# Mutating a nanobody against a DUF5659 protein

The target was a DUF5659 domain-containing protein from the Patescibacteria group.

Target sequence: MFMNQEVLNVNDYFRSSDLCLVTVLSLFFPIESIDKQPSGKAFLLFRKNNEGFEDILKKYWARQLSIEPQQFFSQLKIIKARIYSEE

Starting nanobody, numbered sequentially along the chain: QVQLVESGGGLVQAGGSLRLSCAASGSISSIQIMGWYRQAPGKERELVAAIALYGATVYADSVKGRFTISRDNAKNTVYLQMNSLKPEDTAVYYCNFLITTRRGGTERGTHYWGKGTPVTVSS

Folding the sequences together gives this model.
Amino acid sequence: MFMNQEVLNVNDYFRSSDLCLVTVLSLFFPIESIDKQPSGKAFLLFRKNNEGFEDILKKYWARQLSIEPQQFFSQLKIIKARIYSEE
Amino acid sequence: QVQLVESGGGLVQAGGSLRLSCAASGSISSIQIMGWYRQAPGKERELVAAIALYGATVYADSVKGRFTISRDNAKNTVYLQMNSLKPEDTAVYYCNFLITTRRGGTERGTHYWGKGTPVTVSS
């Protein structure tokens, strides 16, 4: 069994509180961590070195991703539950 | 141990069609994303298309409208239907799967690559 004990810096992560964006990214990539602020605002972190990460992010901003609406909504509920149920 | 096996490449005339397949074998818990990449001689590898577990898709601009990606989760297989092929589609096509596992309560993703399948489109 191996153990991945990487020392990672802030530049190795993409960090965002944009709920729509992070929901879309979580359909493609694992959530590395959730950084919840005292205010209740949450940032989701993703590793930038995931294969295809930059390509998918660019396509998101270009409005060139296709997502089935019920699957998007279901994932959005999961993300919101993870953010707000930590209390 | 996960192994990816591609098939369906070959030689085809411009305007023709090919269907690529890539199947994963081994002990697999979840395949988050299945993707196709291609690399022509002297060029960098580029994303062609990718499909997420729930069906979200992305396509390179150069293939949009001509290529269709799909996945069969029961068979751990991704497909790329390539229609209206052009000589500039000539490349070695690689599949890539992001496979996640849960170990000690942590979800980890690992990218696996196929060996590549050559596609040649002649004019």
């Amino acid at each position: 069994m191996f153990m991945n004990q990487e020392v990672l810096n802030v530049n190795d992560y993409f960090r965002s509180s944009d709920l729509c964006l992070v929901t879309v990214l979580s359909l493609f990539f694992p959530i590395e961590s959730i950084d919840k602020q005292p205010s209740g605002k949450a940032f989701l972190l993703f590793r930038k070195n995931n294969e295809g990460f930059e390509d998918i992010l660019k396509k998101y901003w270009a409005r060139q991703l296709s997502i089935e609406p019920q699957q998007f909504f279901s994932q959005l509920k999961i993300i919101k539950a993870r953010i707000y149920s930590e209390e | 141990q996960v192994q990816l096996v591609e098939s369906g490449g070959g030689l085809v005339q411009a305007g023709g069609s090919l269907r690529l397949s890539c199947a994963a074998s081994g002990s697999i818990s979840s395949i988050q994303i299945m993707g196709w990449y291609r690399q022509a001689p002297g060029k960098e590898r580029e994303l062609v298309a990718a499909i997420a577990l729930y069906g979200a898709t992305v396509y390179a601009d150069s293939v949009k409208g001509r290529f269709t990606i799909s996945r069969d989760n029961a068979k751990n297989t991704v497909y790329l239907q390539m229609n209206s092929l052009k000589p500039e589609d000539t490349a070695v096509y690689y599949c890539n799967f992001l496979i996640t596992t849960r170990r000690g309560g942590t979800e980890r993703g690992t990218h696996y690559w196929g060996k590549g399948t050559p596609v040649t489109v002649s004019s």

All structures and binding changes were computed predictions, and none was confirmed by measurement.

## CDR1 and the target's phenylalanine pair

Judged against the starting design, leucine in place of Ile33 with valine in place of Thr100 conferred greatly improved predicted binding. In CDR1, Ile33 had touched only target Phe28, whereas leucine reached Phe29 too. In CDR3, valine settled against target Pro30, which threonine had only grazed. Fuller coverage of this nonpolar stretch probably helped, though neither mutation was tested alone. This mutant became the incumbent.

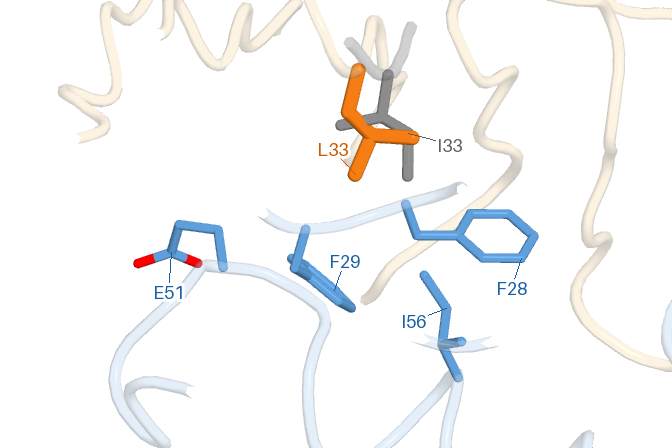
Leucine (orange) in place of Ile33 (gray), with target Phe28, Phe29, Glu51 and Ile56 in blue. These views use one predicted model apiece and draw its polar contacts as dashes; the text follows the consensus of the predictions, so the two can differ.

The mutant with serine in place of Ala52 and aspartate in place of Glu107 was predicted to bind worse and was dropped. Serine kept the CDR2 contact with target Phe28, although a hydroxyl may suit that ring poorly. In CDR3, Glu107 had rested on target Pro30 and hydrogen-bonded to the Ile31 backbone; the shorter aspartate only brushed target Pro30 and Arg82.

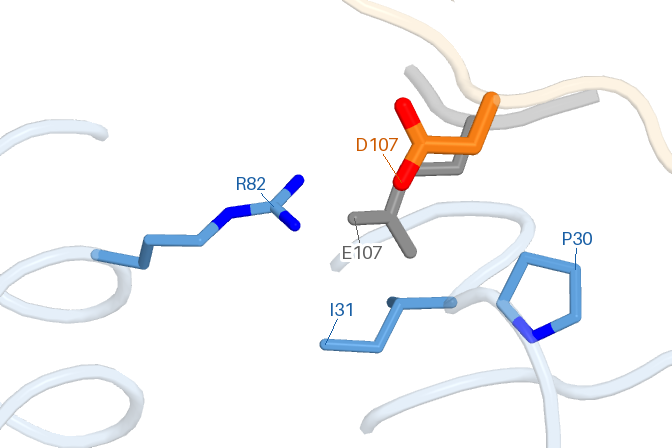
Aspartate in place of Glu107, with target Pro30, Ile31 and Arg82.

Note on alanine in place of Leu33 and threonine in place of Val100: predicted binding fell sharply, and the incumbent stood. No reliable complex emerged. Since threonine merely restored the starting residue, suspicion fell on alanine, probably too small to span target Phe28 and Phe29.

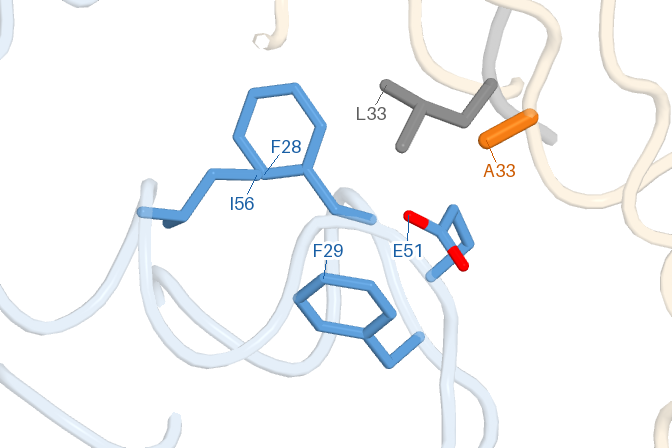
Alanine in place of Leu33, with target Phe28 and Phe29.

## The CDR2 and CDR3 flanks

The model estimated that isoleucine in place of both Ala56 and Thr57, with proline in place of Arg102, diminished binding. Ile56 added target Leu27, Ile67 and Gln71 to alanine's Phe28 contact, but position 57 lost its backbone hydrogen bond with target Ser66. Position 102 made no lasting contact either way. Extra bulk may have displaced the CDR2 backbone, and the mutant was dropped.

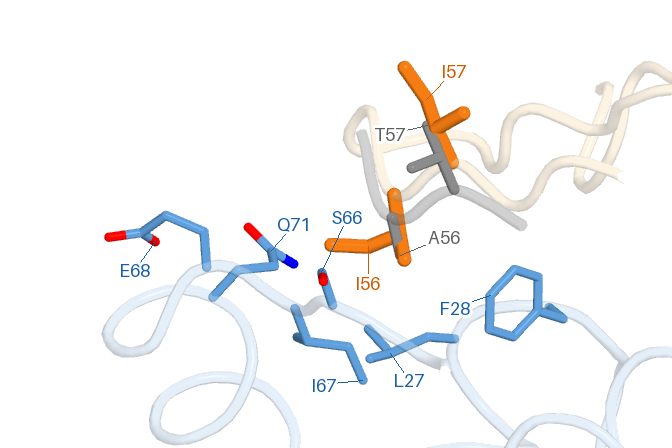
Isoleucine in place of Ala56 and Thr57, with target Leu27, Phe28, Ser66, Ile67 and Gln71.

Against the incumbent, valine in place of Gly55, glutamine in place of Leu98 and asparagine in place of His111 conferred much poorer predicted binding. Gly55 had skimmed target Gln71, Leu98 had covered target Phe29, and His111 had hydrogen-bonded to target Asn50 and the Glu51 backbone. The mutant could not be placed reliably, so it was discarded with the cause unresolved.

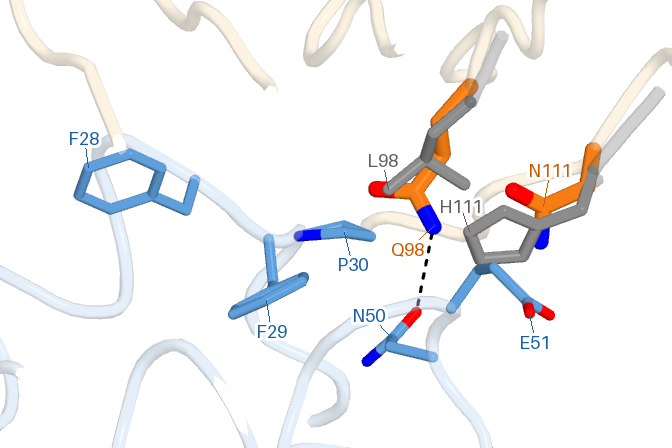
Glutamine in place of Leu98 and asparagine in place of His111, with target Phe29, Asn50 and Glu51.

The mutant with aspartate in place of both Glu107 and His111 bound worse in the model and was set aside. Asp107 again barely reached the target. Asp111 kept histidine's contacts with target Glu51 but lost those with Asn50, and it put a negative charge beside that glutamate, a plausible source of repulsion.

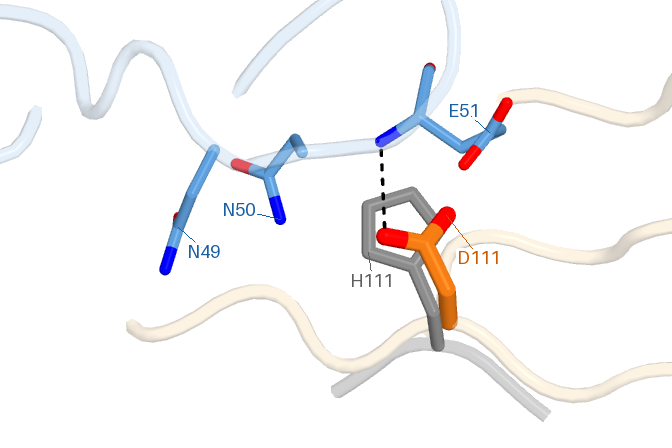
Aspartate in place of His111, with target Asn49, Asn50 and Glu51.

Note on tryptophan in place of Ala56 and asparagine in place of Tyr59: computed binding dropped steeply, and neither was kept. Tryptophan reached beyond target Phe28 to Ile67 and Glu68, while position 59 lost its backbone's hydrogen bond to target Lys59. Binder Thr57 also let go of target Ser66, and binder Leu33 of target Phe28, suggesting that the nanobody had shifted.

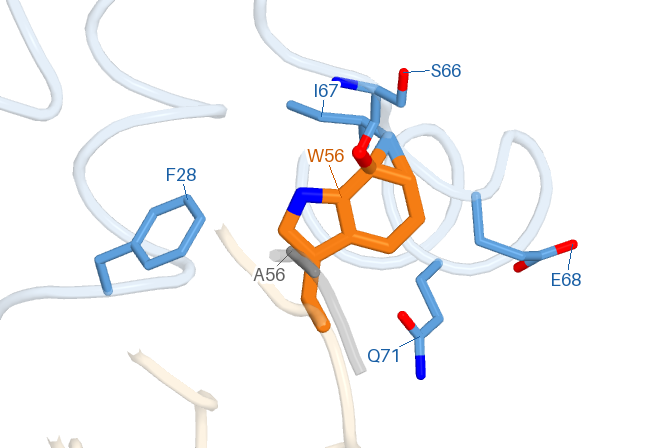
Tryptophan in place of Ala56, with target Phe28, Ser66, Ile67 and Glu68.

The model estimated that asparagine in place of Thr57, leucine in place of Gly105 and lysine in place of Glu107 boosted binding. Asn57 kept the backbone bond with target Ser66, and position 105 still had no steady partner. Lys107 gave up glutamate's contacts with target Pro30 and Ile31, and binder Val100 also left Pro30. The contacts did not explain the gain. All three mutations passed into the new incumbent.

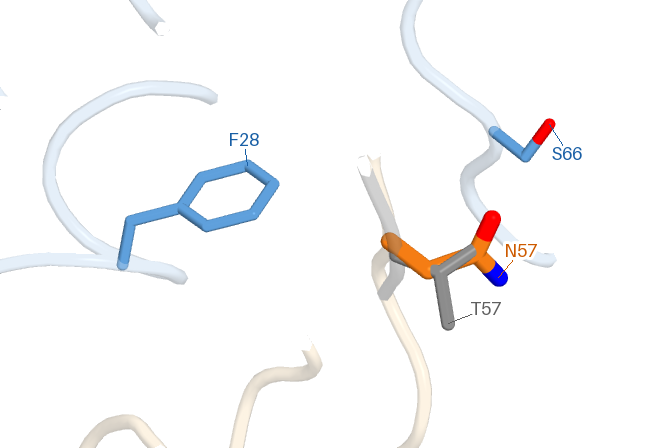
Asparagine in place of Thr57, with target Phe28 and Ser66.

## CDR1 and CDR2 around target Phe28 and Ser66

Judged against this incumbent, tyrosine in place of Leu33 with glutamate in place of Tyr54 greatly diminished predicted binding and was rejected. Tyr33 still met target Phe28 and Phe29, and Glu54 still met target Gln71, adding a hydrogen bond from its own backbone. Binder Gln32 traded a backbone partner, target Leu27, for Phe29. These modest changes did not account for so large a loss.

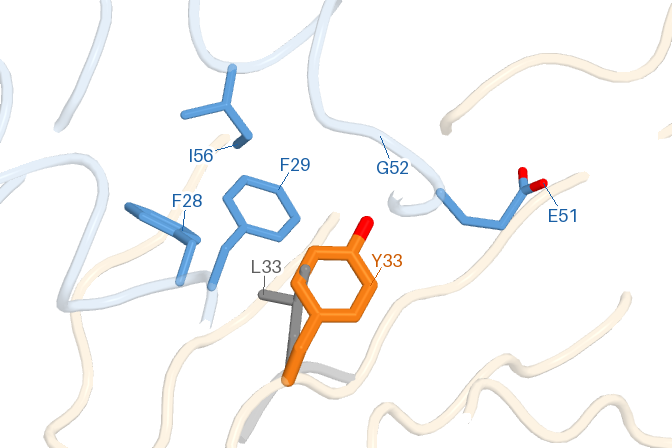
Tyrosine in place of Leu33, with target Phe28, Phe29 and Glu51.

The mutant with leucine in place of Ala52 and lysine in place of Tyr54 was predicted to bind far worse and was discarded. Ala52 had sat against target Phe28, and Tyr54 against target Gln71. Leucine may have crowded the phenylalanine, but there was no trustworthy pose to show it.

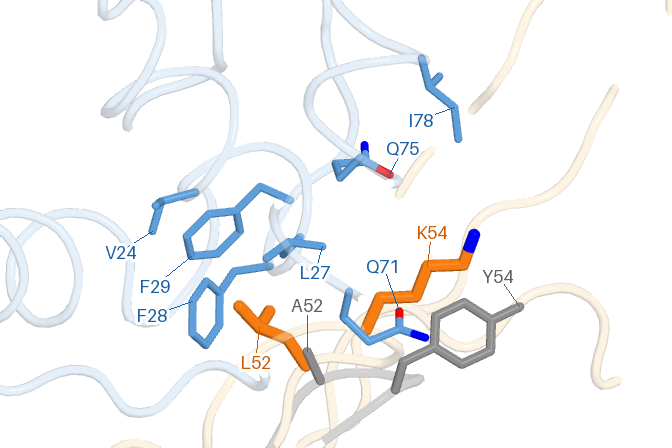
Leucine in place of Ala52 and lysine in place of Tyr54, laid onto the incumbent's pose, with target Phe28 and Gln71.

Note on methionine in place of Gln32 and tyrosine in place of Val58: modelled binding went down, and the incumbent stayed. Methionine lay along target Phe28, Phe29 and Pro30 but forfeited glutamine's hydrogen bonds to the Ser26 and Leu27 backbone. Tyr58 added target Asp55 to valine's contacts with Ile56, Lys59 and Leu65. Wider packing apparently did not repay the lost bonds.

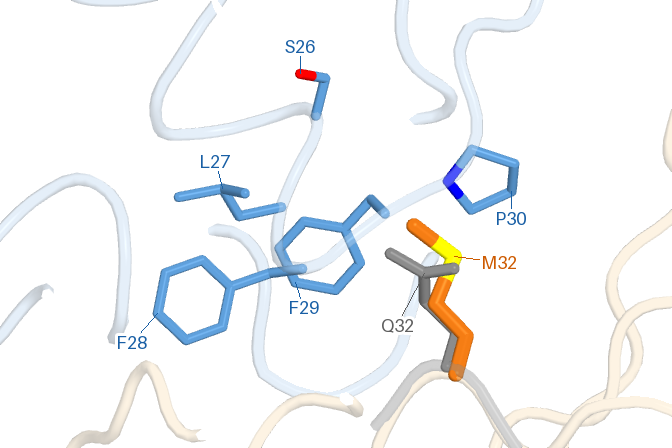
Methionine in place of Gln32, with target Ser26 through Pro30.

The model estimated that threonine in place of Leu33 with leucine in place of Asn57 weakened binding, so neither was kept. Leu57 preserved the backbone bond with target Ser66. Threonine stayed on target Phe28 and hydrogen-bonded to its backbone but no longer reached Phe29, a likely cost of its shorter side chain.

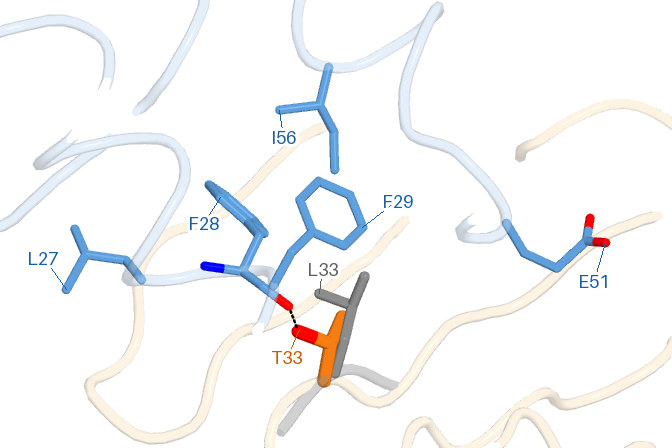
Threonine in place of Leu33, with target Leu27, Phe28 and Phe29.

Compared with the incumbent, glutamine in place of Gly55 and leucine in place of Ala56 conferred diminished predicted binding and were dropped. Glycine had grazed target Ser66, whereas glutamine found no steady partner. Leu56 added target Ile67 to alanine's Leu27 and Phe28 contacts, but binder Asn57 lost its bond with Ser66. The same bond had vanished in the earlier mutants with enlarged side chains at position 56.

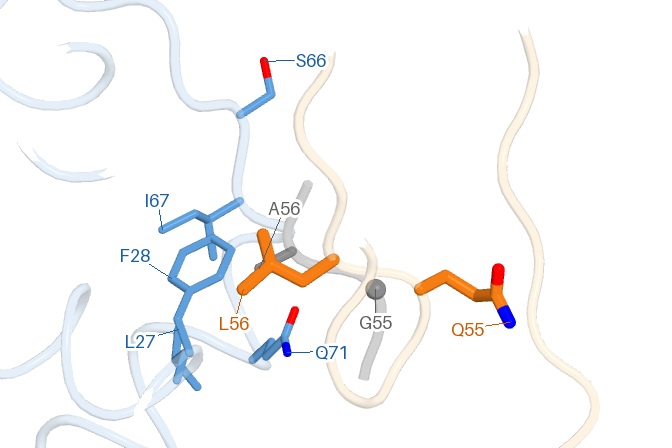
Glutamine in place of Gly55 and leucine in place of Ala56, with target Phe28, Ser66 and Ile67.

The mutant with asparagine in place of Leu33 and threonine in place of both Asn57 and Arg102 bound far worse in the model and was rejected. Asn33 held target Phe28 but lost Phe29, Thr57 lacked the bond with target Ser66, and position 102 remained without steady contact. A polar amide probably served the two aromatic rings poorly.

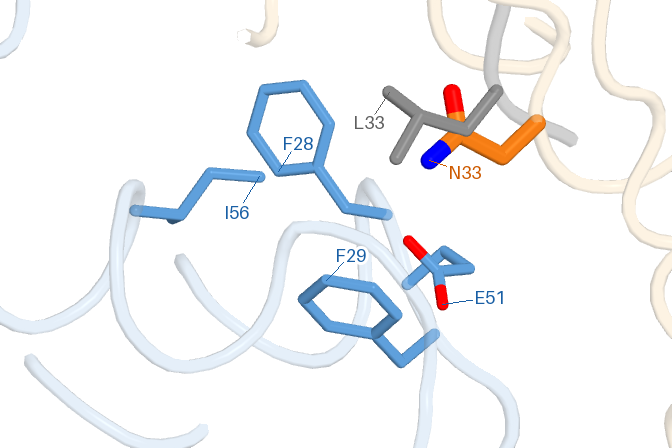
Asparagine in place of Leu33, with target Phe28 and Phe29.

## Position 57, CDR1 and the contacts with target Glu51

Note on serine in place of Asn57 and histidine in place of Asn96: predicted binding fell a long way, and the incumbent remained. Serine retained the backbone bond with target Ser66, and His96 in CDR3 leaned on target Glu51 as asparagine had. The contacts left the loss unexplained.

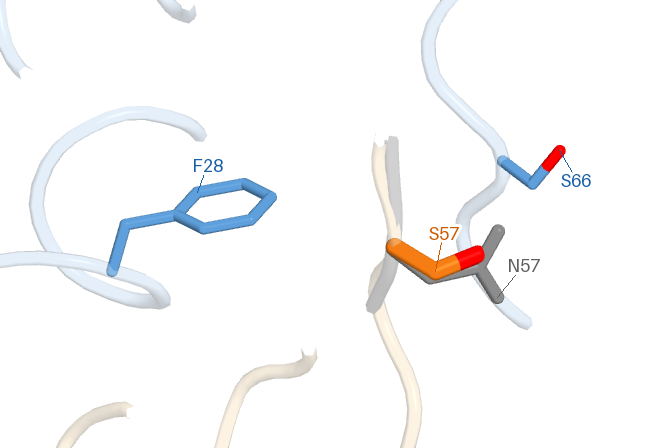
Serine in place of Asn57, with target Phe28 and Ser66.

The model estimated that isoleucine in place of Gln32, phenylalanine in place of Leu33 and glutamine in place of Asn57 severely reduced binding. The mutant gave no dependable pose and was dropped. Isoleucine's side chain cannot hydrogen-bond to the target backbone at Ser26 and Leu27, and phenylalanine may have been too bulky beside target Phe28 and Phe29.

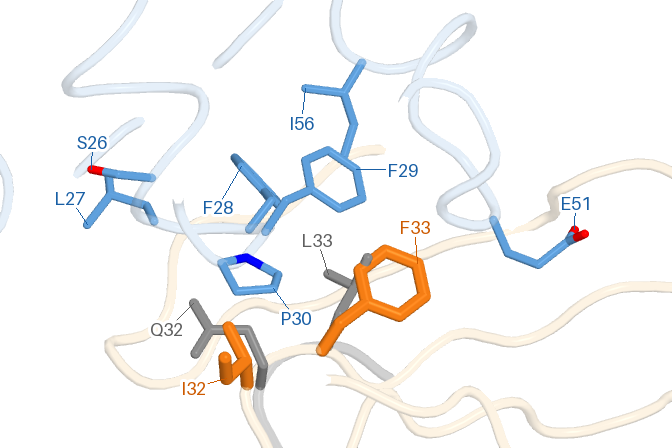
Isoleucine in place of Gln32 and phenylalanine in place of Leu33, with target Ser26 through Pro30.

Judged against the incumbent, serine in place of Ala52, isoleucine in place of Asn57 and aspartate in place of His111 conferred far weaker predicted binding. The complex was too uncertain to show what became of the contacts with target Phe28, Ser66, Asn50 and Glu51. Each mutation had already appeared in a losing mutant, and none was kept.

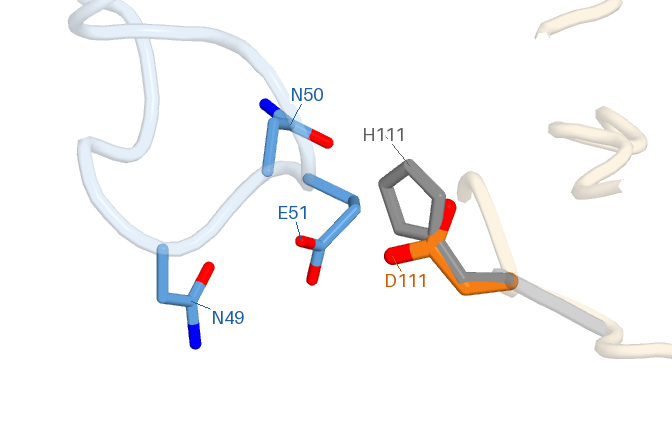
Aspartate in place of His111, laid onto the incumbent's pose, with target Asn49, Asn50 and Glu51.

The mutant with alanine in place of Leu33, threonine in place of Asn57 and glycine in place of Leu105 was expected to bind much worse and was discarded. Two mutations restored residues of the previous incumbent, so the lack of a credible pose again pointed to alanine leaving target Phe28 and Phe29 uncovered.

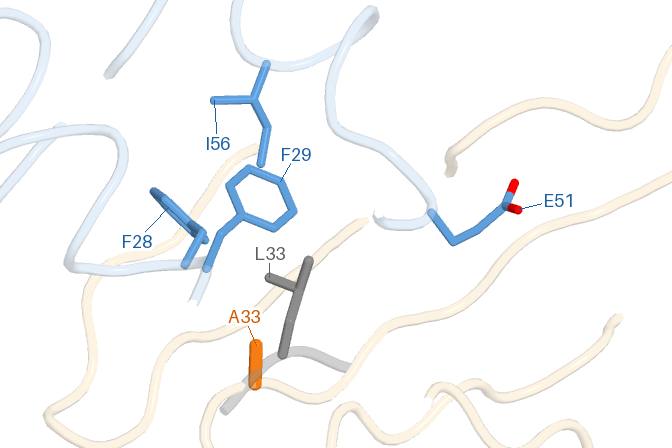
Alanine in place of Leu33, with target Phe28, Phe29, Glu51 and Ile56.

Note on lysine in place of Asn96 and leucine in place of His111: computed binding dropped heavily, and the incumbent stood. Both original residues had pressed against target Glu51, and the mutant found no convincing pose despite lysine's complementary charge. Leucine's inability to replace histidine's hydrogen bonds may have contributed.

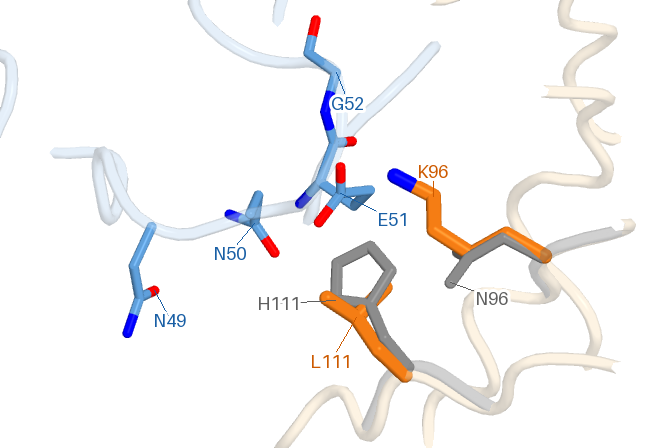
Lysine in place of Asn96 and leucine in place of His111, laid onto the incumbent's pose, with target Asn50 and Glu51.

## The whole interface

The best design carried Leu33, Asn57, Val100, Leu105 and Lys107, and was predicted to bind far better than the start.

Final sequence: QVQLVESGGGLVQAGGSLRLSCAASGSISSIQLMGWYRQAPGKERELVAAIALYGANVYADSVKGRFTISRDNAKNTVYLQMNSLKPEDTAVYYCNFLIVTRRGLTKRGTHYWGKGTPVTVSS

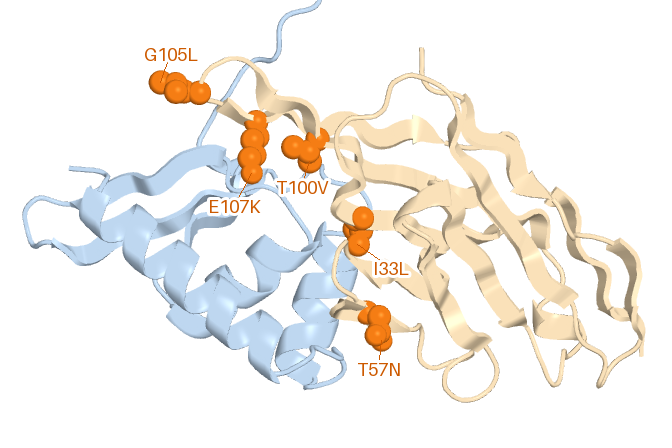
The final complex, with the target pale blue, the nanobody pale orange and the side chains changed from the start as orange spheres.

The predictions favored nonpolar cover for target Phe28 and Phe29, supplied by binder Leu33, Ala52, Ala56 and Leu98. Leucine appeared to suit position 33 best: mutants with small, polar or aromatic residues there all lost ground, though each carried other mutations. Alanine was favored at 52 and 56, and bulk at 56 always came with loss of the backbone bond between binder position 57 and target Ser66. Asn57, Leu105 and Lys107 were favored only as a group.

Around this core, the predictions favored hydrogen-bonding side chains: glutamine at 32 for the target backbone at Ser26 and Leu27, and histidine at 111 for target Asn50 and Glu51, with binder Asn96 alongside. Binder Tyr54, Val58 and Tyr59 and the unmutated framework contacts, including Asp61's salt bridge to target Lys59, completed the interface. The predictions disfavored aspartate beside target Glu51, and extra packing gained at the expense of the hydrogen bonds at binder positions 32 and 57.